# Designing a nanobody against a DUF1835 protein

The target is the DUF1835 domain-containing protein from Enterobacter hormaechei.

Target sequence: MKKIRHVCQAGTAAERVHALTGGDVLAIADDASVGPLHDIDLPVPRLRAAFWEAVFNGDPDMAGMDWHRELGQIRYQLSILLREGDEIVIWAGHHPTEQLLRRRIHGWLQDISTPVYEVQCSTG

Starting nanobody, numbered sequentially rather than by an antibody scheme: EVQLQASGGGLVQAGGSLRLSCAASRSSFYGYYMGWYRQAPGKQRELVASIYQFGSTKYPDSVKGRFAISRDNAENTVYLQMNSLKPEDTAVYYCNTVDSPDNRFWGQGTQVTVSS

This is the structural model for those sequences.
């Protein structure tokens, strides 16, 4: 049986994908529709991390988050997904956040042999 | 309507251990943050453990070394392992989650009572 791996935007998009697939979803929380993007894919995304630190400044739950570490983990987590799966499915709705993530993931995967497919979601 | 359900509380003797669980009725754990808070009678609610999307953790000094938070993304569940319990750990324990800047949810609490 083929091992299919799923990737999508975190939040309600991931809830829908989990409900449809039964789990094994890599949900990416970094919303590319806001903030600076120049260093978003670097191993140490200093500007991106500073943006999110400012957004959550004073937040009792999020002020302790290590944004450099968490943002740097995204590409590593995708690499684990690629090693474990026979096929990758990218789920994206029409929302800019999801479409930007879709394009970001294709950039990361451009040199791999693993089959990559898309599911275009309606507004749900 | 995300419901977070905290469970695993109870009565335990000082020095004992408990493991709390927090599960969603929906798959809302695909976000930035999950945490545990506690509130004893007559006291303000306080943070006891935090875990972020890819596993970094934070603890106040009062529980550091005794409590450990972990998450199981496949089961959409966060756990709080509580060791070396003291009577001052007696409280109602609550979990919460933040899955975007605009979405945060709180669970119903579970009572932990530590007898001497």
């Amino acid at each position: 049986m083929k091992k299919i791996r799923h990737v999508c935007q975190a939040g309600t998009a991931a809830e829908r994908v989990h409900a449809l697939t039964g789990g094994d979803v890599l949900a990416i929380a970094d919303d590319a529709s806001v903030g600076p993007l120049h260093d978003i894919d670097l191993p140490v995304p200093r500007l991106r991390a500073a943006f999110w630190e400012a957004v959550f400044n004073g937040d009792p739950d999020m002020a302790g988050m290590d944004w450099h570490r968490e943002l740097g983990q995204i590409r590593y987590q995708l690499s684990i997904l690629l090693r474990e799966g026979d096929e990758i499915v990218i789920w994206a709705g029409h929302h800019p956040t999801e479409q930007l993530l879709r394009r970001r993931i294709h950039g990361w995967l451009q040199d791999i042999s693993t089959p990559v497919y898309e599911v275009q979601c309606s507004t749900g | 309507e995300v419901q977070l359900q905290a469970s695993g509380g109870g009565l335990v003797q000082a020095g004992g251990s408990l493991r709390l669980s927090c599960a969603a009725s929906r798959s809302s754990f695909y976000g930035y943050y999950m945490g545990w808070y506690r509130q004893a009678p007559g006291k303000q609610r306080e943070l006891v453990a935090s875990i972020y999307q890819f596993g970094s953790t934070k603890y106040p000094d009062s529980v550091k070394g005794r409590f450990a938070i972990s998450r199981d993304n496949a089961e959409n569940t966060v756990y709080l392992q509580m060791n070396s319990l003291k009577p001052e750990d007696t409280a109602v324990y609550y979990c919460n989650t933040v899955d975007s800047p605009d979405n945060r949810f709180w669970g119903q609490g579970t009572q932990v009572t530590v007898s001497s």

All structures and binding outcomes here are computed predictions that await experimental testing.

## CDR3 and the target's aspartates

Round 1 evaluates S100Y+R104K, both in CDR3, and the result is predicted to be a looser binder than the starting design, our first incumbent. Binder S100 has no stable contact to lose, while R104 forms salt bridges with target D59 and D61. Lysine keeps that positive charge and tyrosine adds bulk, but the variant cannot be placed reliably on the target, so the contacts do not explain the loss.

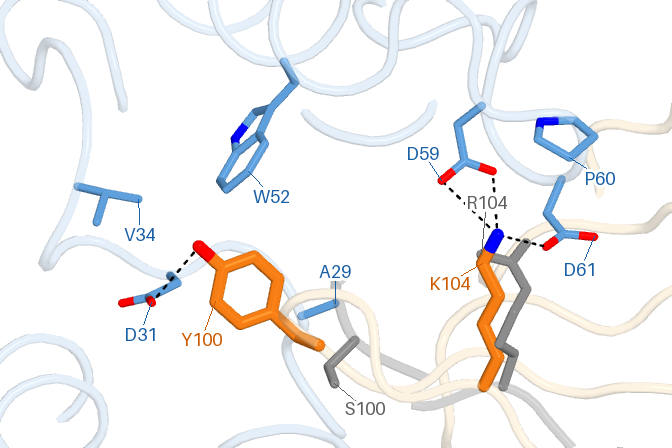
S100Y+R104K, with old side chains in gray, new ones in orange, and target residues including A29, D59 and D61 in blue. Throughout, dashed lines are the polar contacts of just the one model drawn; the text follows the consensus of the predictions, so the two can differ.

Following N96D+R104D in round 2, the nanobody is predicted to bind far more weakly. In the incumbent's CDR3, N96 hydrogen bonds to target D61, and R104 pairs with target D59 and D61. The mutations put negative charges opposite these acidic residues, and no dependable pose emerges. Repulsion is the likely cause, though we cannot divide the blame between the two changes.

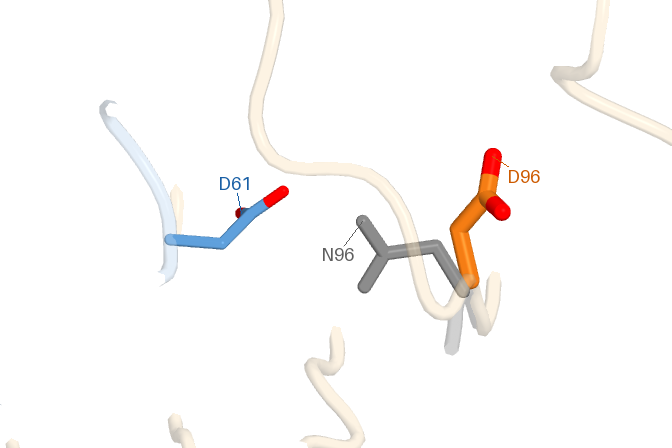
N96D beside target D61, with the variant laid onto the incumbent's pose.

## CDR1 and CDR2 along the target helices

In round 3, F54K greatly weakens predicted binding. Binder F54, in CDR2, lies against target E70, Q73, I74 and Q77, and its backbone hydrogen bonds to E70. A lysine might seem a natural partner for that glutamate, yet the variant has no convincing pose. Plausibly this site prefers a nonpolar side chain, since a charged group is costly to draw out of water.

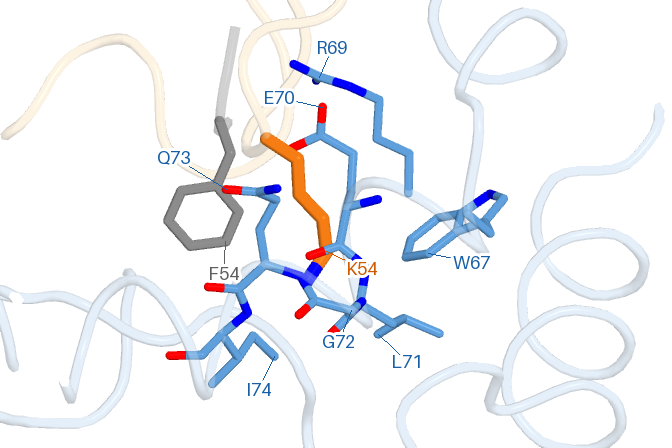
F54K overlaid on the incumbent's pose, near target E70, Q73 and I74.

In round 4, Y30F+P101E yields a binder expected to grip the target less firmly than the incumbent. Y30, in CDR1, rests on target A14 and H18 and hydrogen bonds to the histidine, while P101, in CDR3, lies against target F56. Phenylalanine lacks tyrosine's hydroxyl, and glutamate replaces a rigid, nonpolar residue with a flexible, charged one. Either could matter, and the variant's placement is too uncertain to tell.

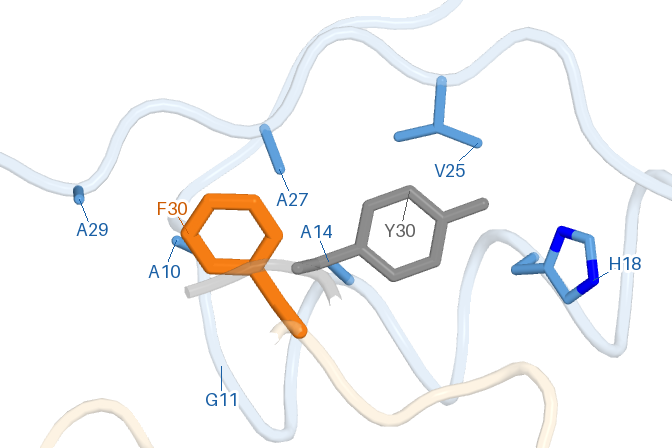
Y30F overlaid on the incumbent's pose, near target A14 and H18.

In silico, the affinity of round 5's S56G variant is about on par with the incumbent's. S56, in CDR2, touches target R69 and hydrogen bonds to target E70, whereas glycine only grazes E70. The salt bridge from binder R26 to target E15 also disappears. These polar contacts seem to contribute little overall, perhaps because water can replace them. The mutation is not kept.

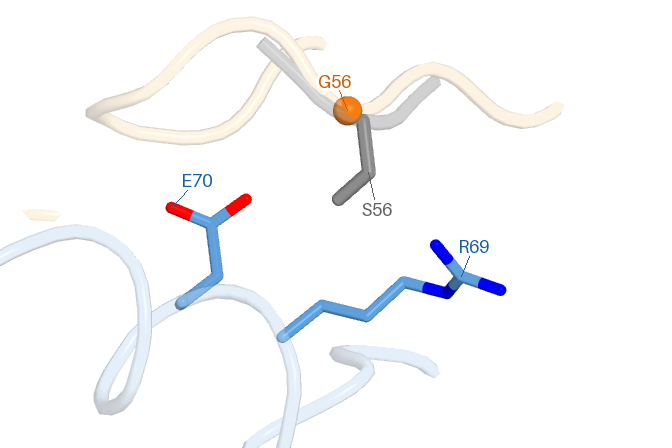
S56G beside target R69 and E70.

Round 6 tests S27F, and the result is modelled as about as tight a binder as the incumbent. S27, in CDR1, sits against target E15. Phenylalanine keeps that contact and adds a hydrogen bond to E15 through its backbone, while the backbone of binder Q53 gains one to target E70. Extra contacts need not bring a net benefit, and the incumbent stays.

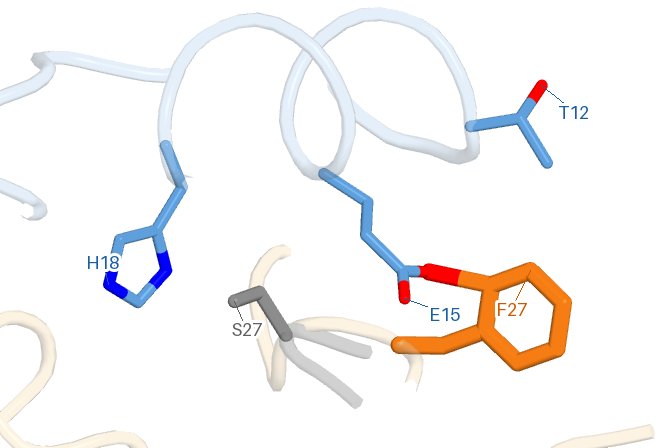
S27F with target T12, E15 and H18.

Following S28N+S56I in round 7, computed binding is far weaker. S28, in CDR1, only brushes target E15, while binder S56 meets target R69 and E70. The variant has no reliable pose. Since glycine is tolerated at position 56, losing the serine hydroxyl is an unlikely explanation. The branched isoleucine may crowd the helix, although the asparagine could also be responsible.

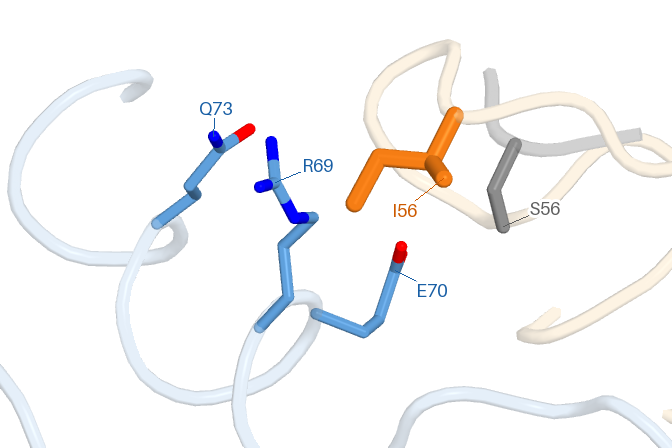
S56I with target R69, E70 and Q73.

## The CDR2 and CDR3 flanks

In round 8, Q53R+D102Y improves predicted binding. Q53, in CDR2, hydrogen bonds to the backbone of target A27, whereas arginine merely skims target E70. In CDR3, D102 has no lasting contact, and tyrosine just reaches target V55.

The larger change is a shift of the whole pose. Binder Y30 now lies against target A29 and hydrogen bonds to target E70, which binder Y32 also contacts. Binder Y32 loses its hydrogen bond to the target A29 backbone, binder S56 loses its bond to target E70, and binder F54 leaves target Q77. The gain may come from this reseating, and neither mutation can be credited alone. Both enter the new incumbent.

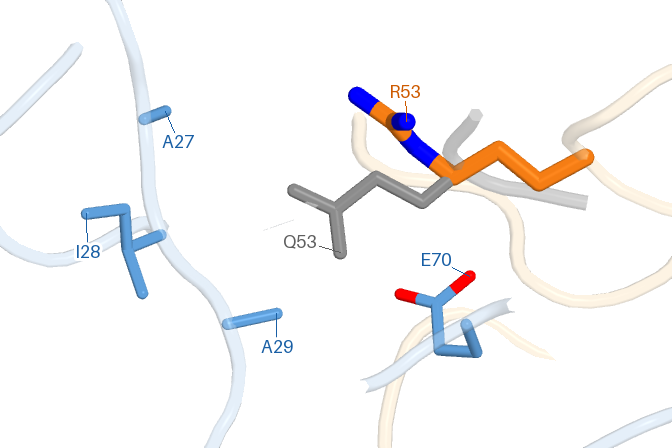
Q53R with target A27, I28, A29 and E70.

In round 9, K58L+S100Y yields a binder predicted to hold the target more firmly than the incumbent. K58, in CDR2, hardly reaches target G64, and leucine makes no steady contact. In CDR3, the previously unengaged position 100 now hydrogen bonds to target Q9 and lies against target Q9, A10 and A29. Binder Y102 also settles onto target D59, while packing is lost between binder Y33 and target M62, and between binder R104 and target D61.

Small target residues leave room for a ring, which makes Y100 the likelier contributor, though it is not tested alone. The same mutation was part of the losing pair in round 1, with a different partner and before the pose shifted, so context seems to matter. Both mutations are carried forward.

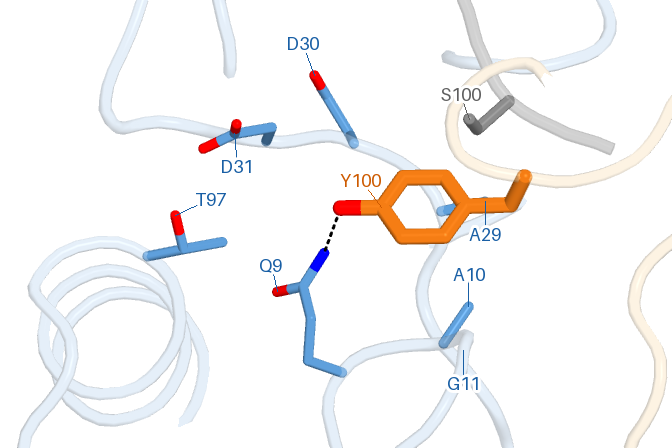
S100Y with target Q9, A10, G11 and A29.

In silico, the affinity of round 10's R104K variant roughly matches the incumbent's. Lysine preserves arginine's salt bridges to target D59 and D61, suggesting that positive charge is what this site needs. Elsewhere, binder F29 gains contact with target A14 and E15, binder Y100 reaches target G11, and binder R26 stops packing against target E15. With no clear gain, R104 stays.

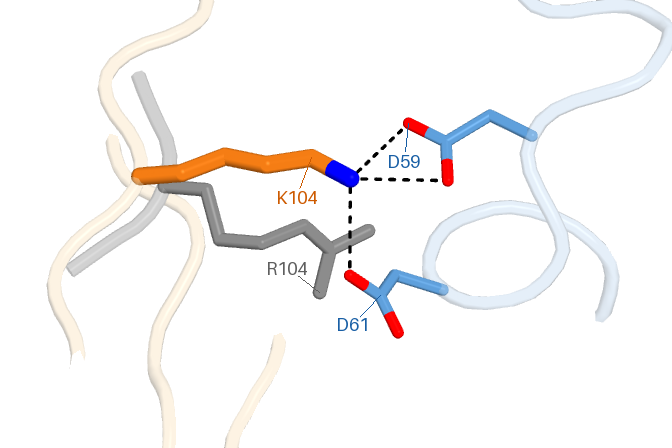
R104K beside target D59 and D61.

Round 11 evaluates F54V, and the result is a tighter predicted binder than the incumbent. In the current pose, binder F54 lies against target R69, E70 and Q73, with a backbone hydrogen bond to R69. Valine keeps only the packing and backbone bond to R69, while binder Y100 gains contact with target G11. A compact nonpolar side chain may let the other loops seat better. Together with F54K, tested in the earlier pose, this suggests that nonpolar character matters more here than a ring. V54 joins the incumbent.

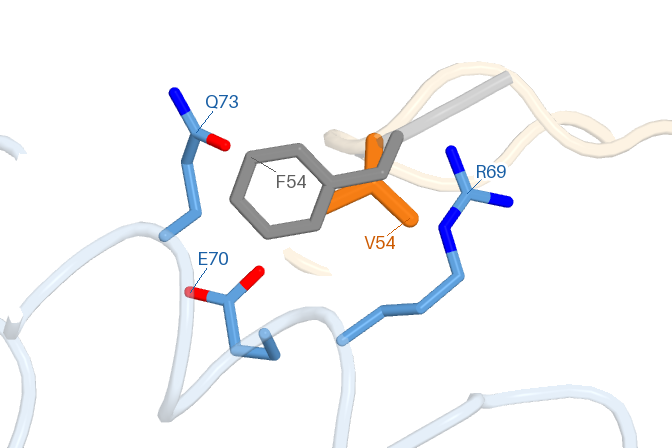
F54V with target R69, E70 and Q73.

## The loop tyrosines and their neighbours

Following Y33W+Y100W in round 12, the nanobody is expected to bind much more weakly. Y33, in CDR1, touches and hydrogen bonds to target D61. Tryptophan bonds to that residue's backbone instead and also reaches target M62. Binder Y100 hydrogen bonds to target Q9 and covers target A10, G11, A29 and D30. Tryptophan there gives up Q9 and D30 and bonds to the A29 backbone.

Binder Y32, which has regained its own bond to that backbone in the incumbent, loses it again. The larger rings still pack but rearrange the hydrogen bonds, which may explain the loss, though their separate effects are unknown.

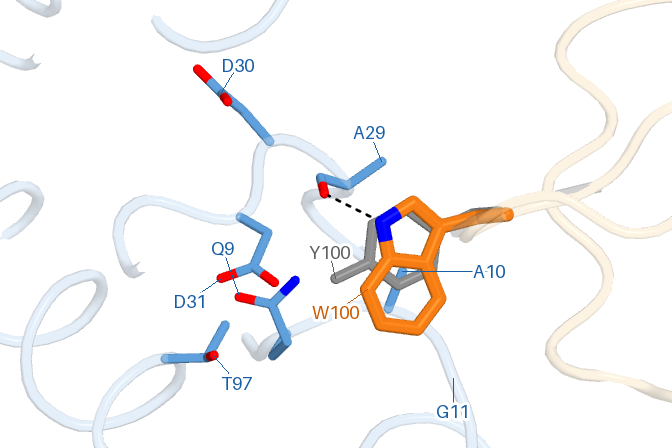
Y100W with target Q9, A10, G11, A29 and D30.

In round 13, R53Y+P101F sharply weakens modelled binding. Binder R53 only grazes target E70, and binder P101 now only brushes target F56, so lost contacts hardly explain the result, and the variant has no trustworthy pose. Removing a positive charge near an acidic surface, or a proline that shapes CDR3, are both possible causes.

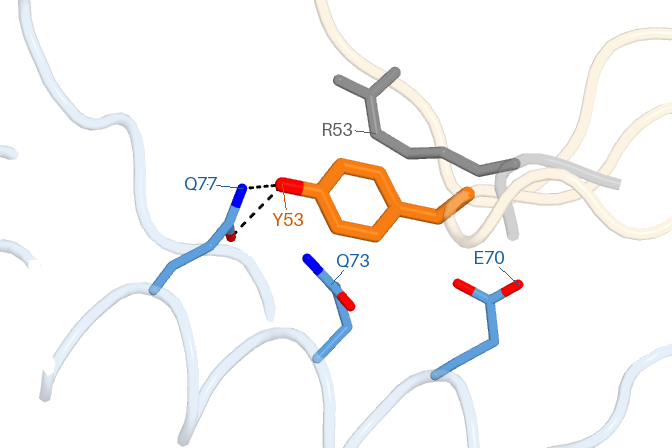
R53Y with target E70, Q73 and Q77.

In round 14, V98L+Y100A yields a binder predicted to grip far less firmly than the incumbent. V98, in CDR3, touches target M62, and leucine extends to target F56 as well. Alanine at binder position 100 loses the bond to target Q9 and the broad packing around it, leaving a faint contact with target A29. Binder Y102 also loses a hydrogen bond to target D59. Binder Y32 trades target M62 for A29, while binder Y33 and Y52 move onto that methionine. Removing the tyrosine is the likeliest cause, but the leucine may contribute.

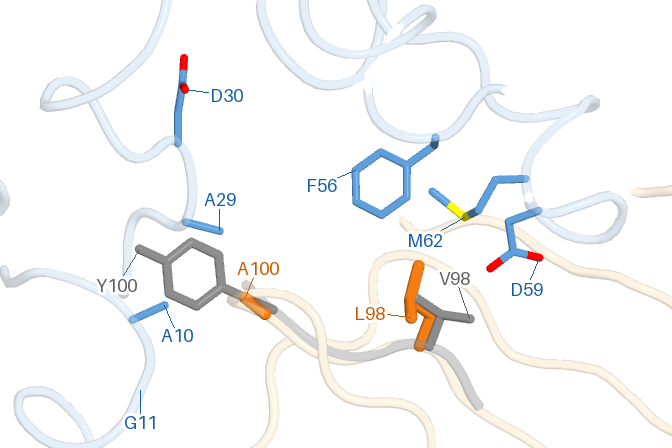
V98L+Y100A with target A10, A29, F56 and M62.

In silico, the affinity of round 15's Y33R+Y52H variant declines steeply relative to the incumbent's. Binder Y33 engages target D61, while Y52, in CDR2, lies along target D61, G64 and M65 and hydrogen bonds to the backbones of the first two. Arginine could in principle pair with the aspartate, but no credible pose is found. Complementary charge apparently cannot make up for replacing these two tyrosines together.

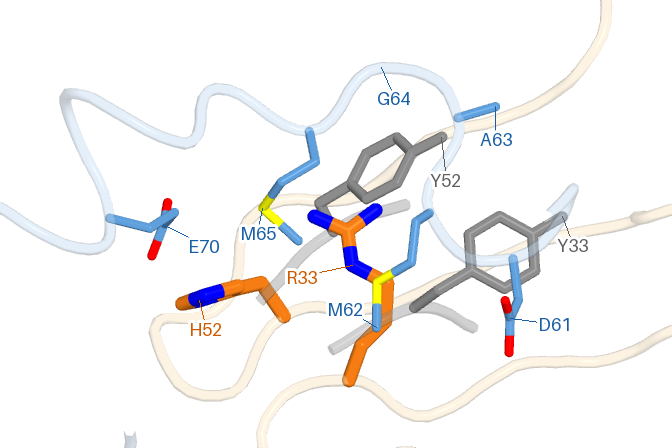
Y33R+Y52H with target D61, M62, G64 and M65.

Round 16 tests Y30E+Y52N, and the result is computed to be a far looser binder than the incumbent. Binder Y30 rests on target A29 and E70 and hydrogen bonds to the latter, so glutamate would face a like charge. Asparagine at binder position 52 is probably too short to reproduce tyrosine's bonds to the target backbone. Both ideas remain inferences, as the variant cannot be placed with confidence.

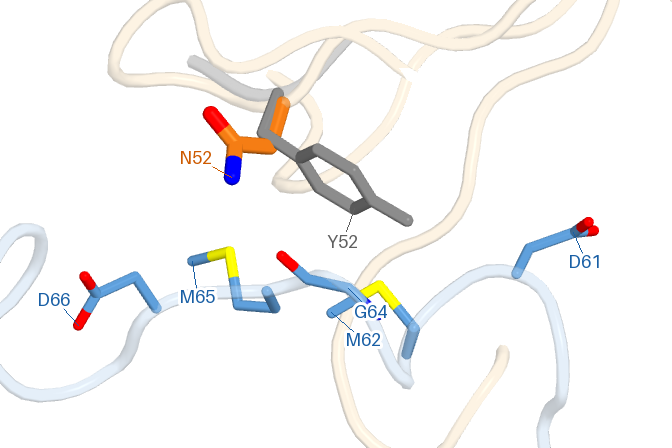
Y52N overlaid on the incumbent's pose, near target D61, G64 and M65.

Following V54P+Y100F in round 17, predicted binding is much weaker. Binder V54 hydrogen bonds through its backbone to target R69, and proline both constrains the backbone and removes its amide hydrogen. Phenylalanine at binder position 100 keeps the ring but has no hydroxyl to offer target Q9. The pose is unresolved, and either change could be responsible.

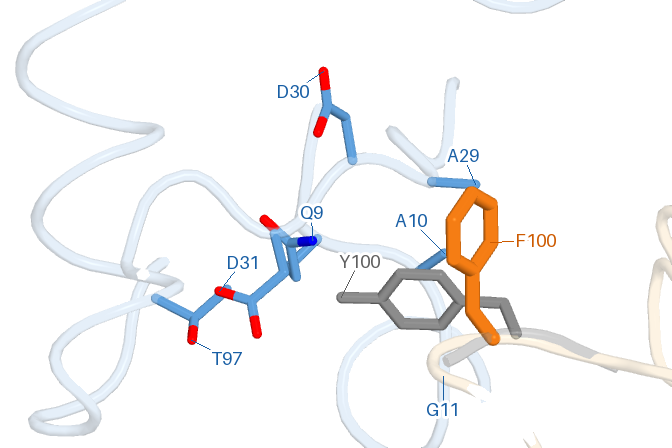
Y100F overlaid on the incumbent's pose, near target Q9, A10 and A29.

In round 18, Y52G+P101Y severely weakens computed binding. Glycine removes the CDR2 side chain that lies along target D61, G64 and M65, while tyrosine replaces the CDR3 proline near target F56. No reliable pose results. Every variant altering binder Y52 or P101 has fared worse, which suggests both matter, although neither was changed alone.

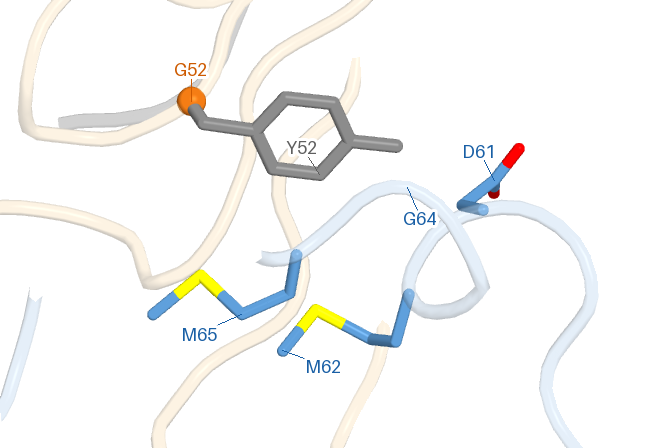
Y52G overlaid on the incumbent's pose, near target D61, M62, G64 and M65.

## The interface as a whole

The best design is the incumbent from round 11, carrying Q53R+F54V+K58L+S100Y+D102Y. It is predicted to bind far better than the starting nanobody, and its interface is modelled with confidence.

Final sequence: EVQLQASGGGLVQAGGSLRLSCAASRSSFYGYYMGWYRQAPGKQRELVASIYRVGSTLYPDSVKGRFAISRDNAENTVYLQMNSLKPEDTAVYYCNTVDYPYNRFWGQGTQVTVSS

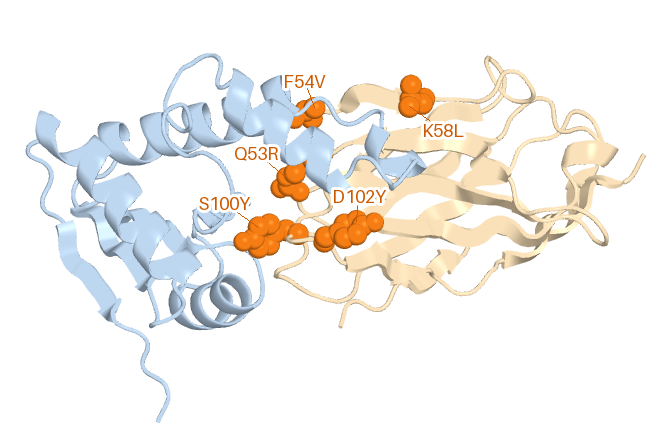
The final complex, with the target in pale blue, the binder in pale orange and the side chains that differ from the start as orange spheres.

The predictions favor a binder that surrounds the target's acidic D59 and D61 with hydrogen bond donors and positive charge. Binder Y33 and framework Y37 bond to target D61, binder Y102 bonds to target D59, and either arginine or lysine serves at binder position 104.

They also favor tyrosines where packing and hydrogen bonding are available together. Binder Y100 covers the small residues beside target Q9, binder Y52 follows the backbone around target G64, and binder Y30 meets target E70. Binder Y32 bonds to the target A29 backbone and nestles against the nonpolar target residues F56, M62, M65 and W67. At binder position 54, against target R69, a compact nonpolar valine does best among the residues tried.

The predictions argue against lysine at binder position 54 and, with the caution due to paired mutations, against acidic residues facing the target's carboxylates, isoleucine at position 56, and replacing P101 or the tyrosines at positions 30, 33, 52 and 100.